# Tuning a nanobody against a phosphopantetheine-binding protein

The target is a phosphopantetheine-binding protein from Streptomycetaceae, possibly a single domain of a larger chain. Its site is built from loops and short stretches of helix, with a cluster of aspartates beside a run of accessible backbone.

Target sequence: MSPGSTTSQKDTTEVAHQVRAAWAAALEHDDFGNEDDFFDVGGHSLLVARIMAQLGTAVGRRLPLRLFFDHPTVDGLARAIGAPGATADAPQTRENAR

The binder is a 123-residue nanobody (VHH), which starts as: QLQLQESGPGLVKPSETLSLTCTVSGGSTRFLRRIWGWIRQPPGKGLEWIGHIIQRRTTKYNPSLENRVTISVDTSKNQFSLKLSSVTAADTAVYYCARVRGTYGGYYEVIVRGQGTLVTVSS

Predicted starting complex, target first:
Amino acid sequence: MSPGSTTSQKDTTEVAHQVRAAWAAALEHDDFGNEDDFFDVGGHSLLVARIMAQLGTAVGRRLPLRLFFDHPTVDGLARAIGAPGATADAPQTRENAR
Amino acid sequence: QLQLQESGPGLVKPSETLSLTCTVSGGSTRFLRRIWGWIRQPPGKGLEWIGHIIQRRTTKYNPSLENRVTISVDTSKNQFSLKLSSVTAADTAVYYCARVRGTYGGYYEVIVRGQGTLVTVSS
């Protein structure tokens, strides 16, 4: 008896493509792997709001900025966005992010 | 431990090109991936960002300098370079090469810096 798998691999792959596209647009280059840290490849926090707004539109819900800062890689952010409960409308957050 | 050392002429004539090289040694930074940059400090003034090169290819330059600046990489020598053309006395400064990273505060920060080299622009 084991817990079931909770994350759809197909959904995470599609989200990863969307994340990668948003990063490339914001960074104005595409020279990064999916495990590279955004802040090591030319990113900074002024780009994060644009990326998360673009991704929120693409996935059909608002995404909190803390999600990016907690998961600053393409694959990490994609998994976090694809996970159940990763929404901008979560009511009772104690602060903005953890 | 990562070390950065600037080299190049300390005196450059007005209208000529200032050319500096940074040699990178130590650390796990082979092939000069990540972000590498140049900053300077004119006499009596604060630090000024010149530009940086990202992942050996993509450059970002201070808009006030972008028409005169080129940053490039030579991975075979583990070096990156600065060229600043058409210099004037206003380009006299201590020049530093640096390892750079983006910040959560909306800026870039220097995380490792060389000792600096004074370049004087004078007739």

None of these nanobodies has been made or assayed; all structures and effects on binding are predictions. Residues are numbered sequentially along each chain, without an antibody numbering scheme.

All three binding loops meet the target at the outset. In CDR1, R33 forms a salt bridge with target D36, R34 forms one with target D40, and I35 rests against that same aspartate. In CDR2, I54 lies on target V41 and G42, Q55 touches target D31 and V41, and R57 pairs with target D31. In CDR3, R99 pairs with target D40 and R101 with target D37 and D40, while the stretch from G102 to Y108 hydrogen-bonds to target F39, G42 and S45.

Each variant is built on the best design so far, called the parent, and compared with it. Every swap is in the binder.

## 1. R34->D/I35->V

Scoring R34->D/I35->V places its predicted binding below the parent's. In the parent, both residues lie against target D40, and R34 pairs with its charge. The variant has no reliable placement on the target, so its contacts cannot be read. An aspartate facing another aspartate plausibly causes repulsion, but valine also shortens the neighbouring side chain, and either swap could contribute. The parent stays.

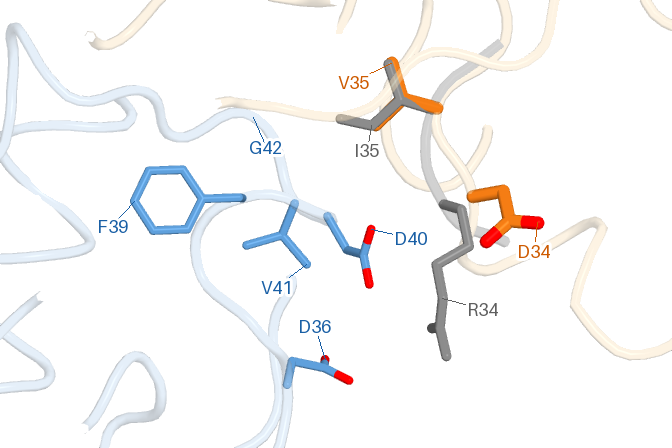
R34->D/I35->V laid onto the parent's pose near target D36, D40 and G42, with old side chains in gray, new ones in orange and target residues in blue. These views use one predicted model apiece and draw its polar contacts as dashes; the text goes by what most predictions agree on, which may be fewer bonds.

## 2. R101->M/G102->N/Y108->Q

If R101->M/G102->N/Y108->Q is introduced, binding is predicted to suffer. The parent's R101 bridges target D37 and D40 and leans on target F39. Its G102 makes a backbone-to-backbone hydrogen bond with that phenylalanine, and Y108 bonds to the backbone of target G42 while touching target H44. No dependable bound structure emerges for the variant. It gives up a charge, a flexible glycine and an aromatic ring at once, so the loss cannot be assigned to one swap.

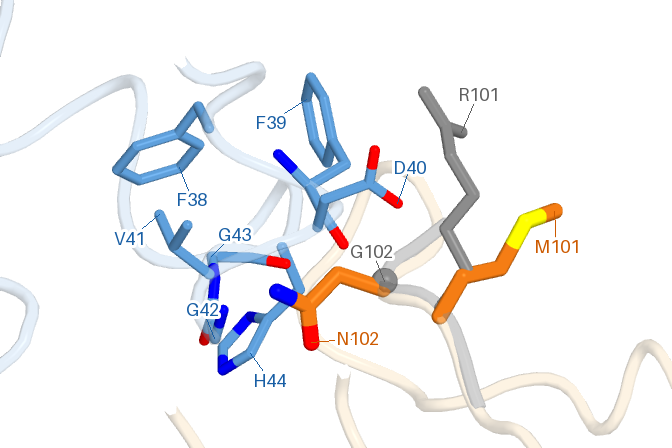
R101->M/G102->N overlaid on the parent's pose, beside target F38 through H44.

## 3. R30->K/R34->L/Q55->N

Relative to the parent, R30->K/R34->L/Q55->N strengthens the predicted association. R30 has no lasting contact, whereas K30 forms a salt bridge with target D36. L34 gives up the salt bridge to target D40 but still rests against it. Where Q55 simply touches target D31 and V41, the shorter N55 lies against target H29 and hydrogen-bonds both to it and to the backbone of target D31. Elsewhere, binder R33 gains contact with target F32, and binder I35 with target G42.

The new polar contacts may account for the gain, though no swap is isolated. Position 34 evidently can do without a positive charge here. This variant becomes the parent.

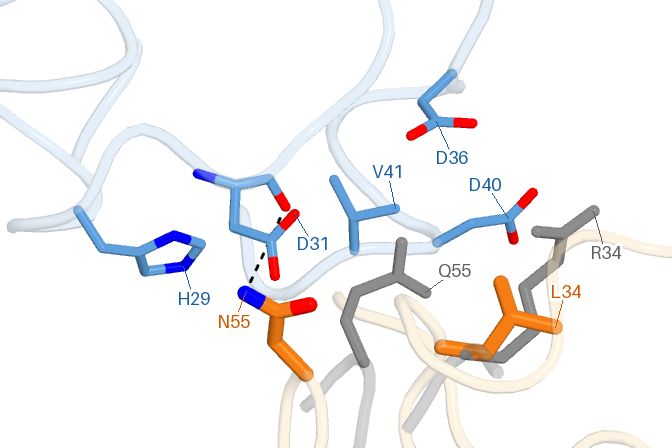
Q55->N and R34->L with target H29, D31, D36, D40 and V41.

## 4. N55->S/R56->N/Y108->I

The prediction for N55->S/R56->N/Y108->I puts it below the parent. S55 only grazes target H29, D31 and V41, without the asparagine's hydrogen bonds. R56, which in this parent pairs with target D31, gives way to an asparagine with no lasting contact. I108 loses the tyrosine's hold on target G42 and H44, and the backbone bond from binder G106 to target S45 disappears too. All three replacements are smaller and probably fall short of their partners. None is kept.

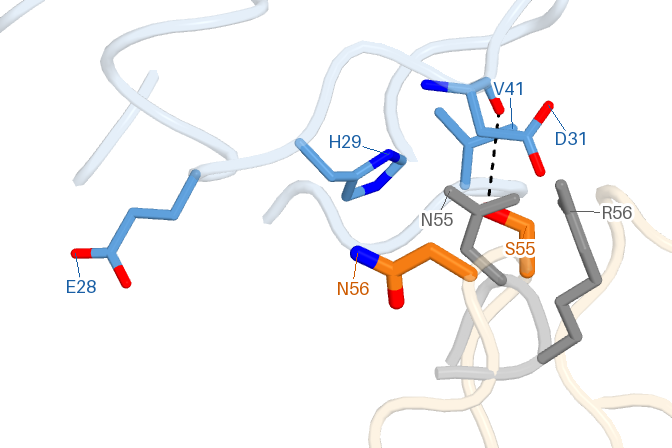
N55->S/R56->N beside target E28, H29, D31 and V41.

## 5. I35->Q/R101->N

With I35->Q/R101->N introduced, the expected result is a large impairment of binding. In the parent, I35 sits against target D40 and G42, while R101 pairs with target D37 and D40. The variant cannot be placed with confidence. Two neutral amides replace a hydrophobic side chain and a long cation, which likely costs both packing and charge pairing. The parent is retained.

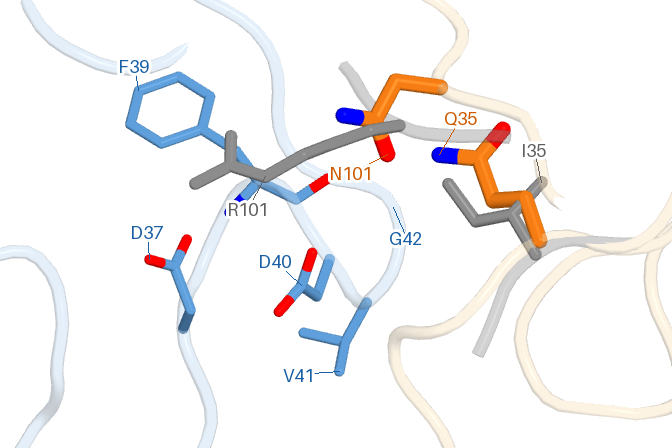
I35->Q/R101->N superimposed on the parent's pose, with target D37 and F39 through G42.

## 6. R101->V

Compared with the parent, R101->V greatly weakens the modelled association. This single swap is enough to leave the nanobody without a trustworthy pose, and it is discarded. Arginine suits the spot in two ways: its charged tip engages target D37 and D40, and its long side chain offers a surface to target F39. Valine has neither the charge nor the reach, which suggests that losing R101 also contributes to the results for variants 2 and 5.

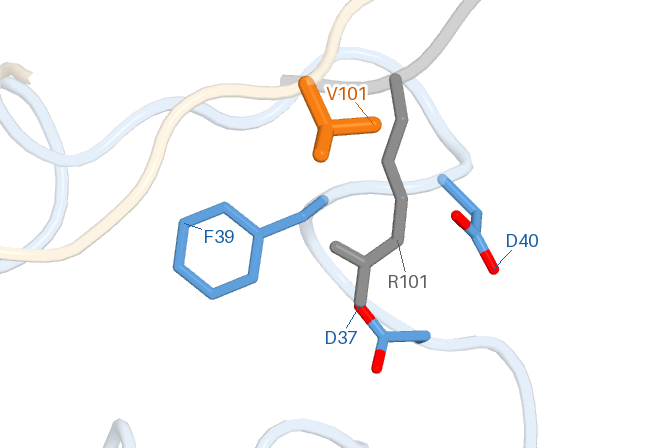
R101->V with target D37, F39 and D40.

## 7. Y107->G

Scoring Y107->G places its predicted binding above the parent's. Tyrosine and glycine alike only brush target H44, and the one contact gained is distant, with binder K30 settling against target D36. The contacts do little to explain the result. One possibility is that removing a bulky, mostly idle ring lets CDR3 fit more comfortably. G107 is carried forward.

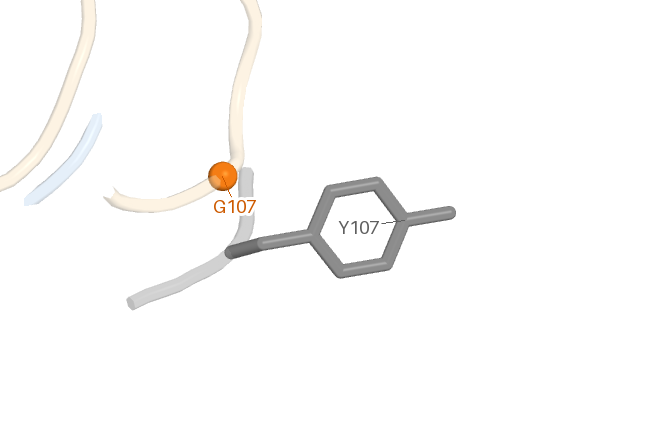
Y107->G, with no target residue near enough to be drawn.

## 8. R33->D/R101->Y

If R33->D/R101->Y is made, predicted binding falls sharply. The parent's R33 touches target D31 and F32 and pairs with target D36, while R101 holds target D37 and D40. The variant has no well-defined position on the target. One swap reverses a charge next to an acidic surface and the other removes one, so poorer electrostatic matching is the likely cause. Both are dropped.

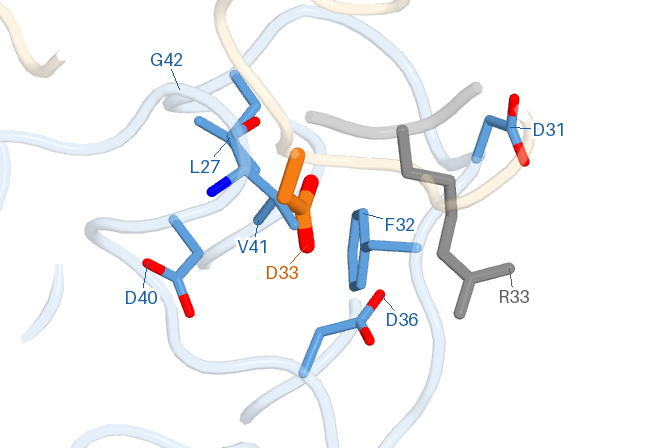
R33->D laid onto the parent's pose, among target residues including D31, F32, D36 and D40.

## 9. N55->H/G106->H

Relative to the parent, N55->H/G106->H makes the computed association much weaker. Before the swaps, N55 touches target H29 and bonds to the backbone of target D31, and the backbone of G106 bonds to target S45. Afterwards there is no reliable complex to inspect. An imidazole ring could crowd either spot, but the two effects cannot be separated. The parent stands.

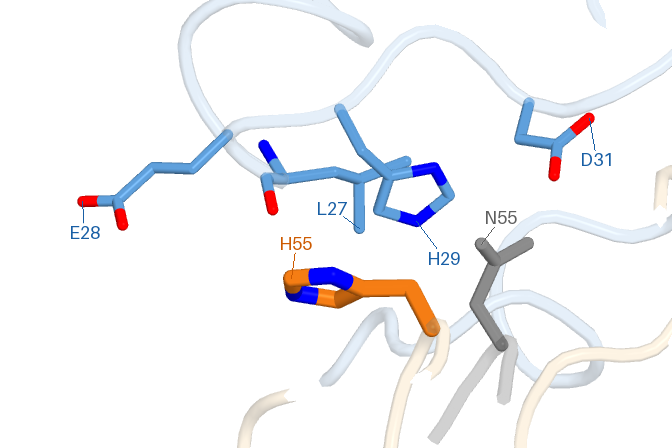
N55->H near target L27, E28, H29 and D31.

## 10. N55->K

N55->K ranks far below the parent in predicted binding. The asparagine's contacts with target H29 and D31 give way to an uncertain pose, and the swap is not kept. A lysine near an aspartate looks attractive on charge alone, but N55 bonds to the backbone of target D31, whose carboxylate already pairs with binder R56. The position seems to call for a compact amide with the appropriate hydrogen-bonding geometry.

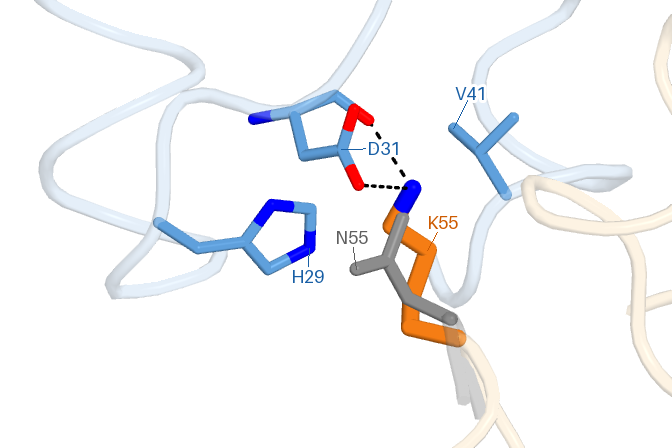
N55->K with target H29, D31 and V41.

## 11. L34->N/Y104->L/G105->R

Introducing L34->N/Y104->L/G105->R is expected to impair binding severely. In the parent, L34 rests on target D40, and Y104 lies against target F39 and F69 while its backbone bonds to target S45. Binder G105 just skims that serine. The variant finds no convincing placement. Added polarity at 34, the missing ring at 104 and new bulk at 105 are all possible causes, and all three swaps are set aside.

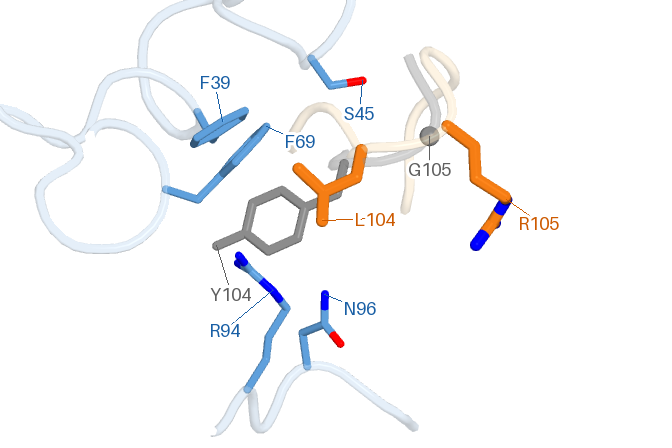
Y104->L/G105->R overlaid on the parent's pose, with target F39, S45, F69, R94 and N96.

## 12. I54->M/R101->P

Against the parent, I54->M/R101->P greatly weakens the predicted association. I54 has only glancing contact with target V41 and G42 in this parent, whereas R101 still bridges target D37 and D40. The variant's binding geometry is unresolved. Proline removes the charge and constrains the backbone beside binder G102. Given variant 6, it is the likelier culprit, although methionine is not tested alone. The parent remains.

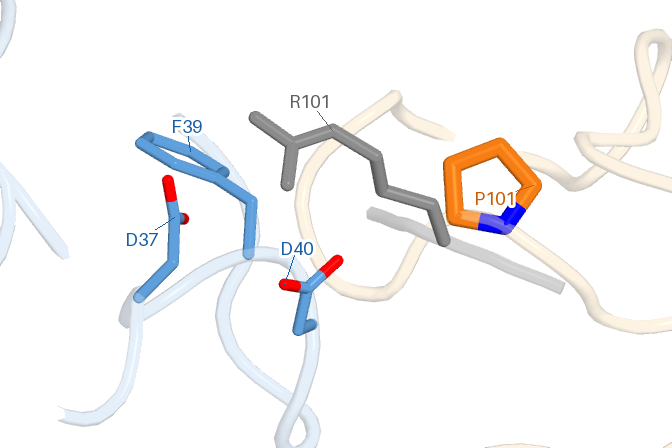
R101->P placed on the parent's pose next to target D37, F39 and D40.

## 13. T103->V

Scoring T103->V puts its modelled binding below the parent's, so it is not kept. T103 makes a backbone-to-backbone hydrogen bond with target S45, but V103 hardly meets that residue. Binder Y108 also loses its contact with target H44. Valine is nearly the same shape as threonine, with a methyl in place of the hydroxyl. Since the lost bond belongs to the backbone, the effect is probably indirect, with a branched, wholly nonpolar side chain shifting how the loop lies.

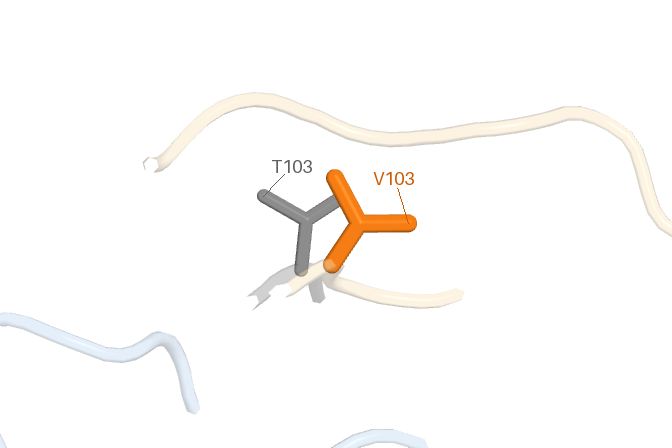
T103->V, with no target residue within drawing range.

## 14. N55->R/R56->K

If N55->R/R56->K is introduced, the predicted verdict is a large loss of binding. The parent holds target D31 in two ways, through its backbone with N55 and through its charge with R56. No credible pose is found for the variant, which is dropped. Lysine preserves the charge at 56, while arginine at 55 repeats the long cation of variant 10. That points to position 55 without clearing the other swap.

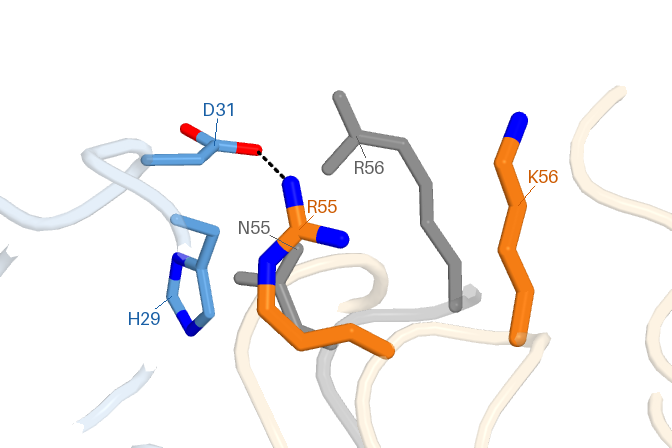
N55->R/R56->K beside target H29 and D31.

## 15. V100->E/T103->G

Relative to the parent, V100->E/T103->G strengthens the computed association. Neither valine nor glutamate at 100 makes a lasting contact. G103 keeps the backbone-to-backbone bond with target S45 and adds another hydrogen bond to it, and the backbone of binder G105 now bonds to that serine too. Binder I54 and Y108 both settle against target G42. In exchange, binder Y104 loses its bond to target S45 and its contacts with target F39 and F69.

Glycine's freedom plausibly lets the loop wrap the serine more closely, which valine would not allow, though an indirect contribution from E100 cannot be excluded. Both swaps pass into the new parent.

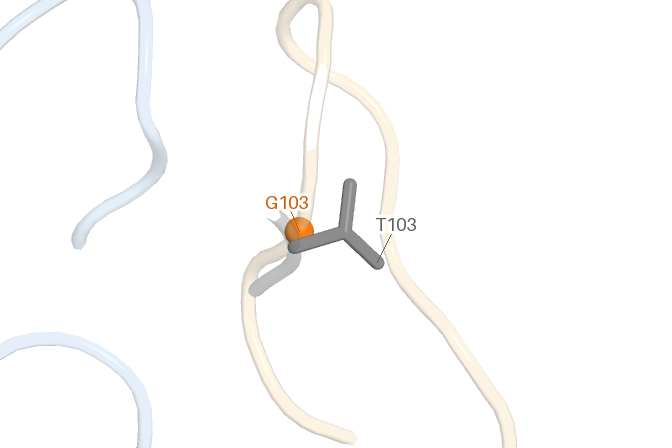
T103->G, with no target residue close enough to appear.

## 16. I35->V

The prediction for I35->V places it below the parent. I35 fits against target D40 and G42, whereas valine, one carbon smaller, only skims target D40, V41 and G42. Binder N55 gains a hydrogen bond to target H29, but this does not make up the difference. Isoleucine's extra reach appears to matter, and it stays.

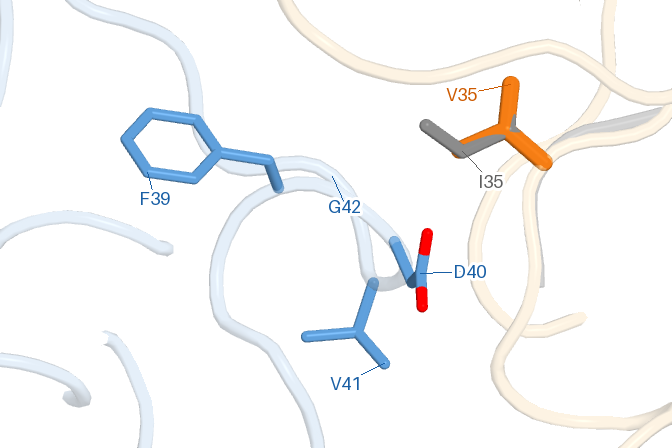
I35->V with target F39, D40, V41 and G42.

## 17. E100->Y/G106->W

With E100->Y/G106->W in place, binding is predicted to decline. Position 100 still has no lasting contact. G106 lightly touches target H44, S45 and L46, while W106 lies firmly against that leucine. The backbone of binder G105 gains a bond to target H44, but binder G103 loses one to target S45. The large ring may win its contact at the expense of the loop's fit, although the swap at 100 could also matter. Neither is kept.

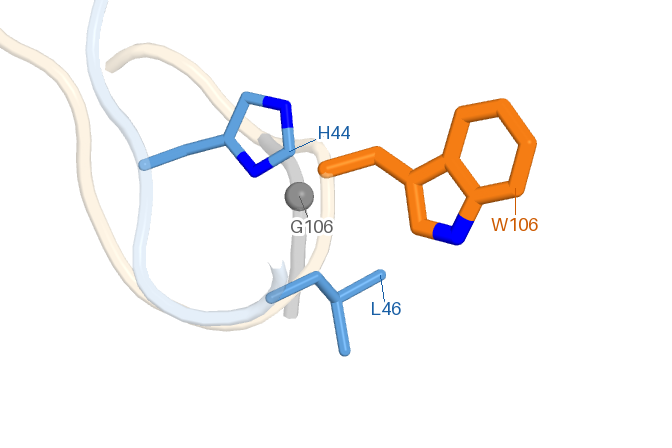
G106->W beside target H44 and L46.

## The resulting design

The best design is variant 15, whose predicted binding is far better than the starting nanobody's and whose interface is modelled with confidence. It carries R30->K/R34->L/Q55->N/V100->E/T103->G/Y107->G.

Final sequence: QLQLQESGPGLVKPSETLSLTCTVSGGSTKFLRLIWGWIRQPPGKGLEWIGHIINRRTTKYNPSLENRVTISVDTSKNQFSLKLSSVTAADTAVYYCARERGGYGGGYEVIVRGQGTLVTVSS

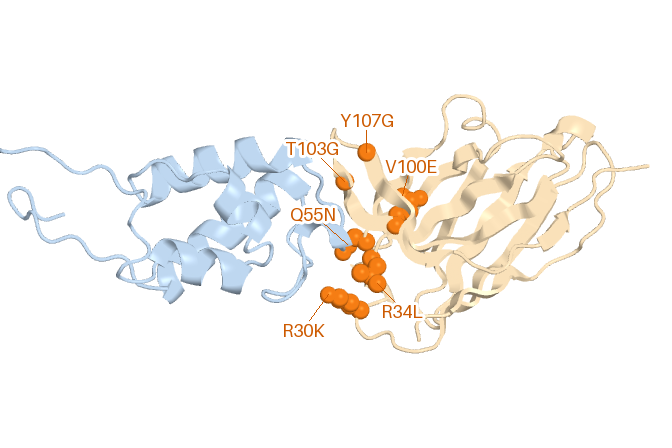
The whole final complex, with the target in pale blue, the binder in pale orange and side chains that differ from the start as orange spheres.

## What this target wants from a binder

The predictions favor well-placed positive charges facing the target's aspartates. Binder R101 has the strongest support: it bridges target D37 and D40 and touches target F39, and every variant replacing it fares worse. Around it, binder K30 and R33 pair with target D36, R56 with target D31, and R99 with target D40.

Between those charges, the predictions favor neutral side chains of a particular size. Isoleucine at binder position 35 reaches target D40 and G42 better than valine does, and leucine serves at 34. Asparagine at 55 fits target H29 and the backbone of target D31.

Along target F39 to S45, the favored CDR3 is rich in glycine and binds largely through its backbone. Binder G102 bonds to target F39, G103 and G105 bond to target S45, and Y108 adds a ring and a hydrogen bond at target G42 and H44. Glycine is also preferred to tyrosine at binder position 107.

Single swaps in the binder argue against valine at 35, 101 or 103 and lysine at 55. With less certainty, combined swaps argue against acidic residues at 33 or 34, bulky ones at 105 or 106, and the loss of R56 or Y108. Even on this acidic site, the predictions favor a positive charge only where its side chain also fits.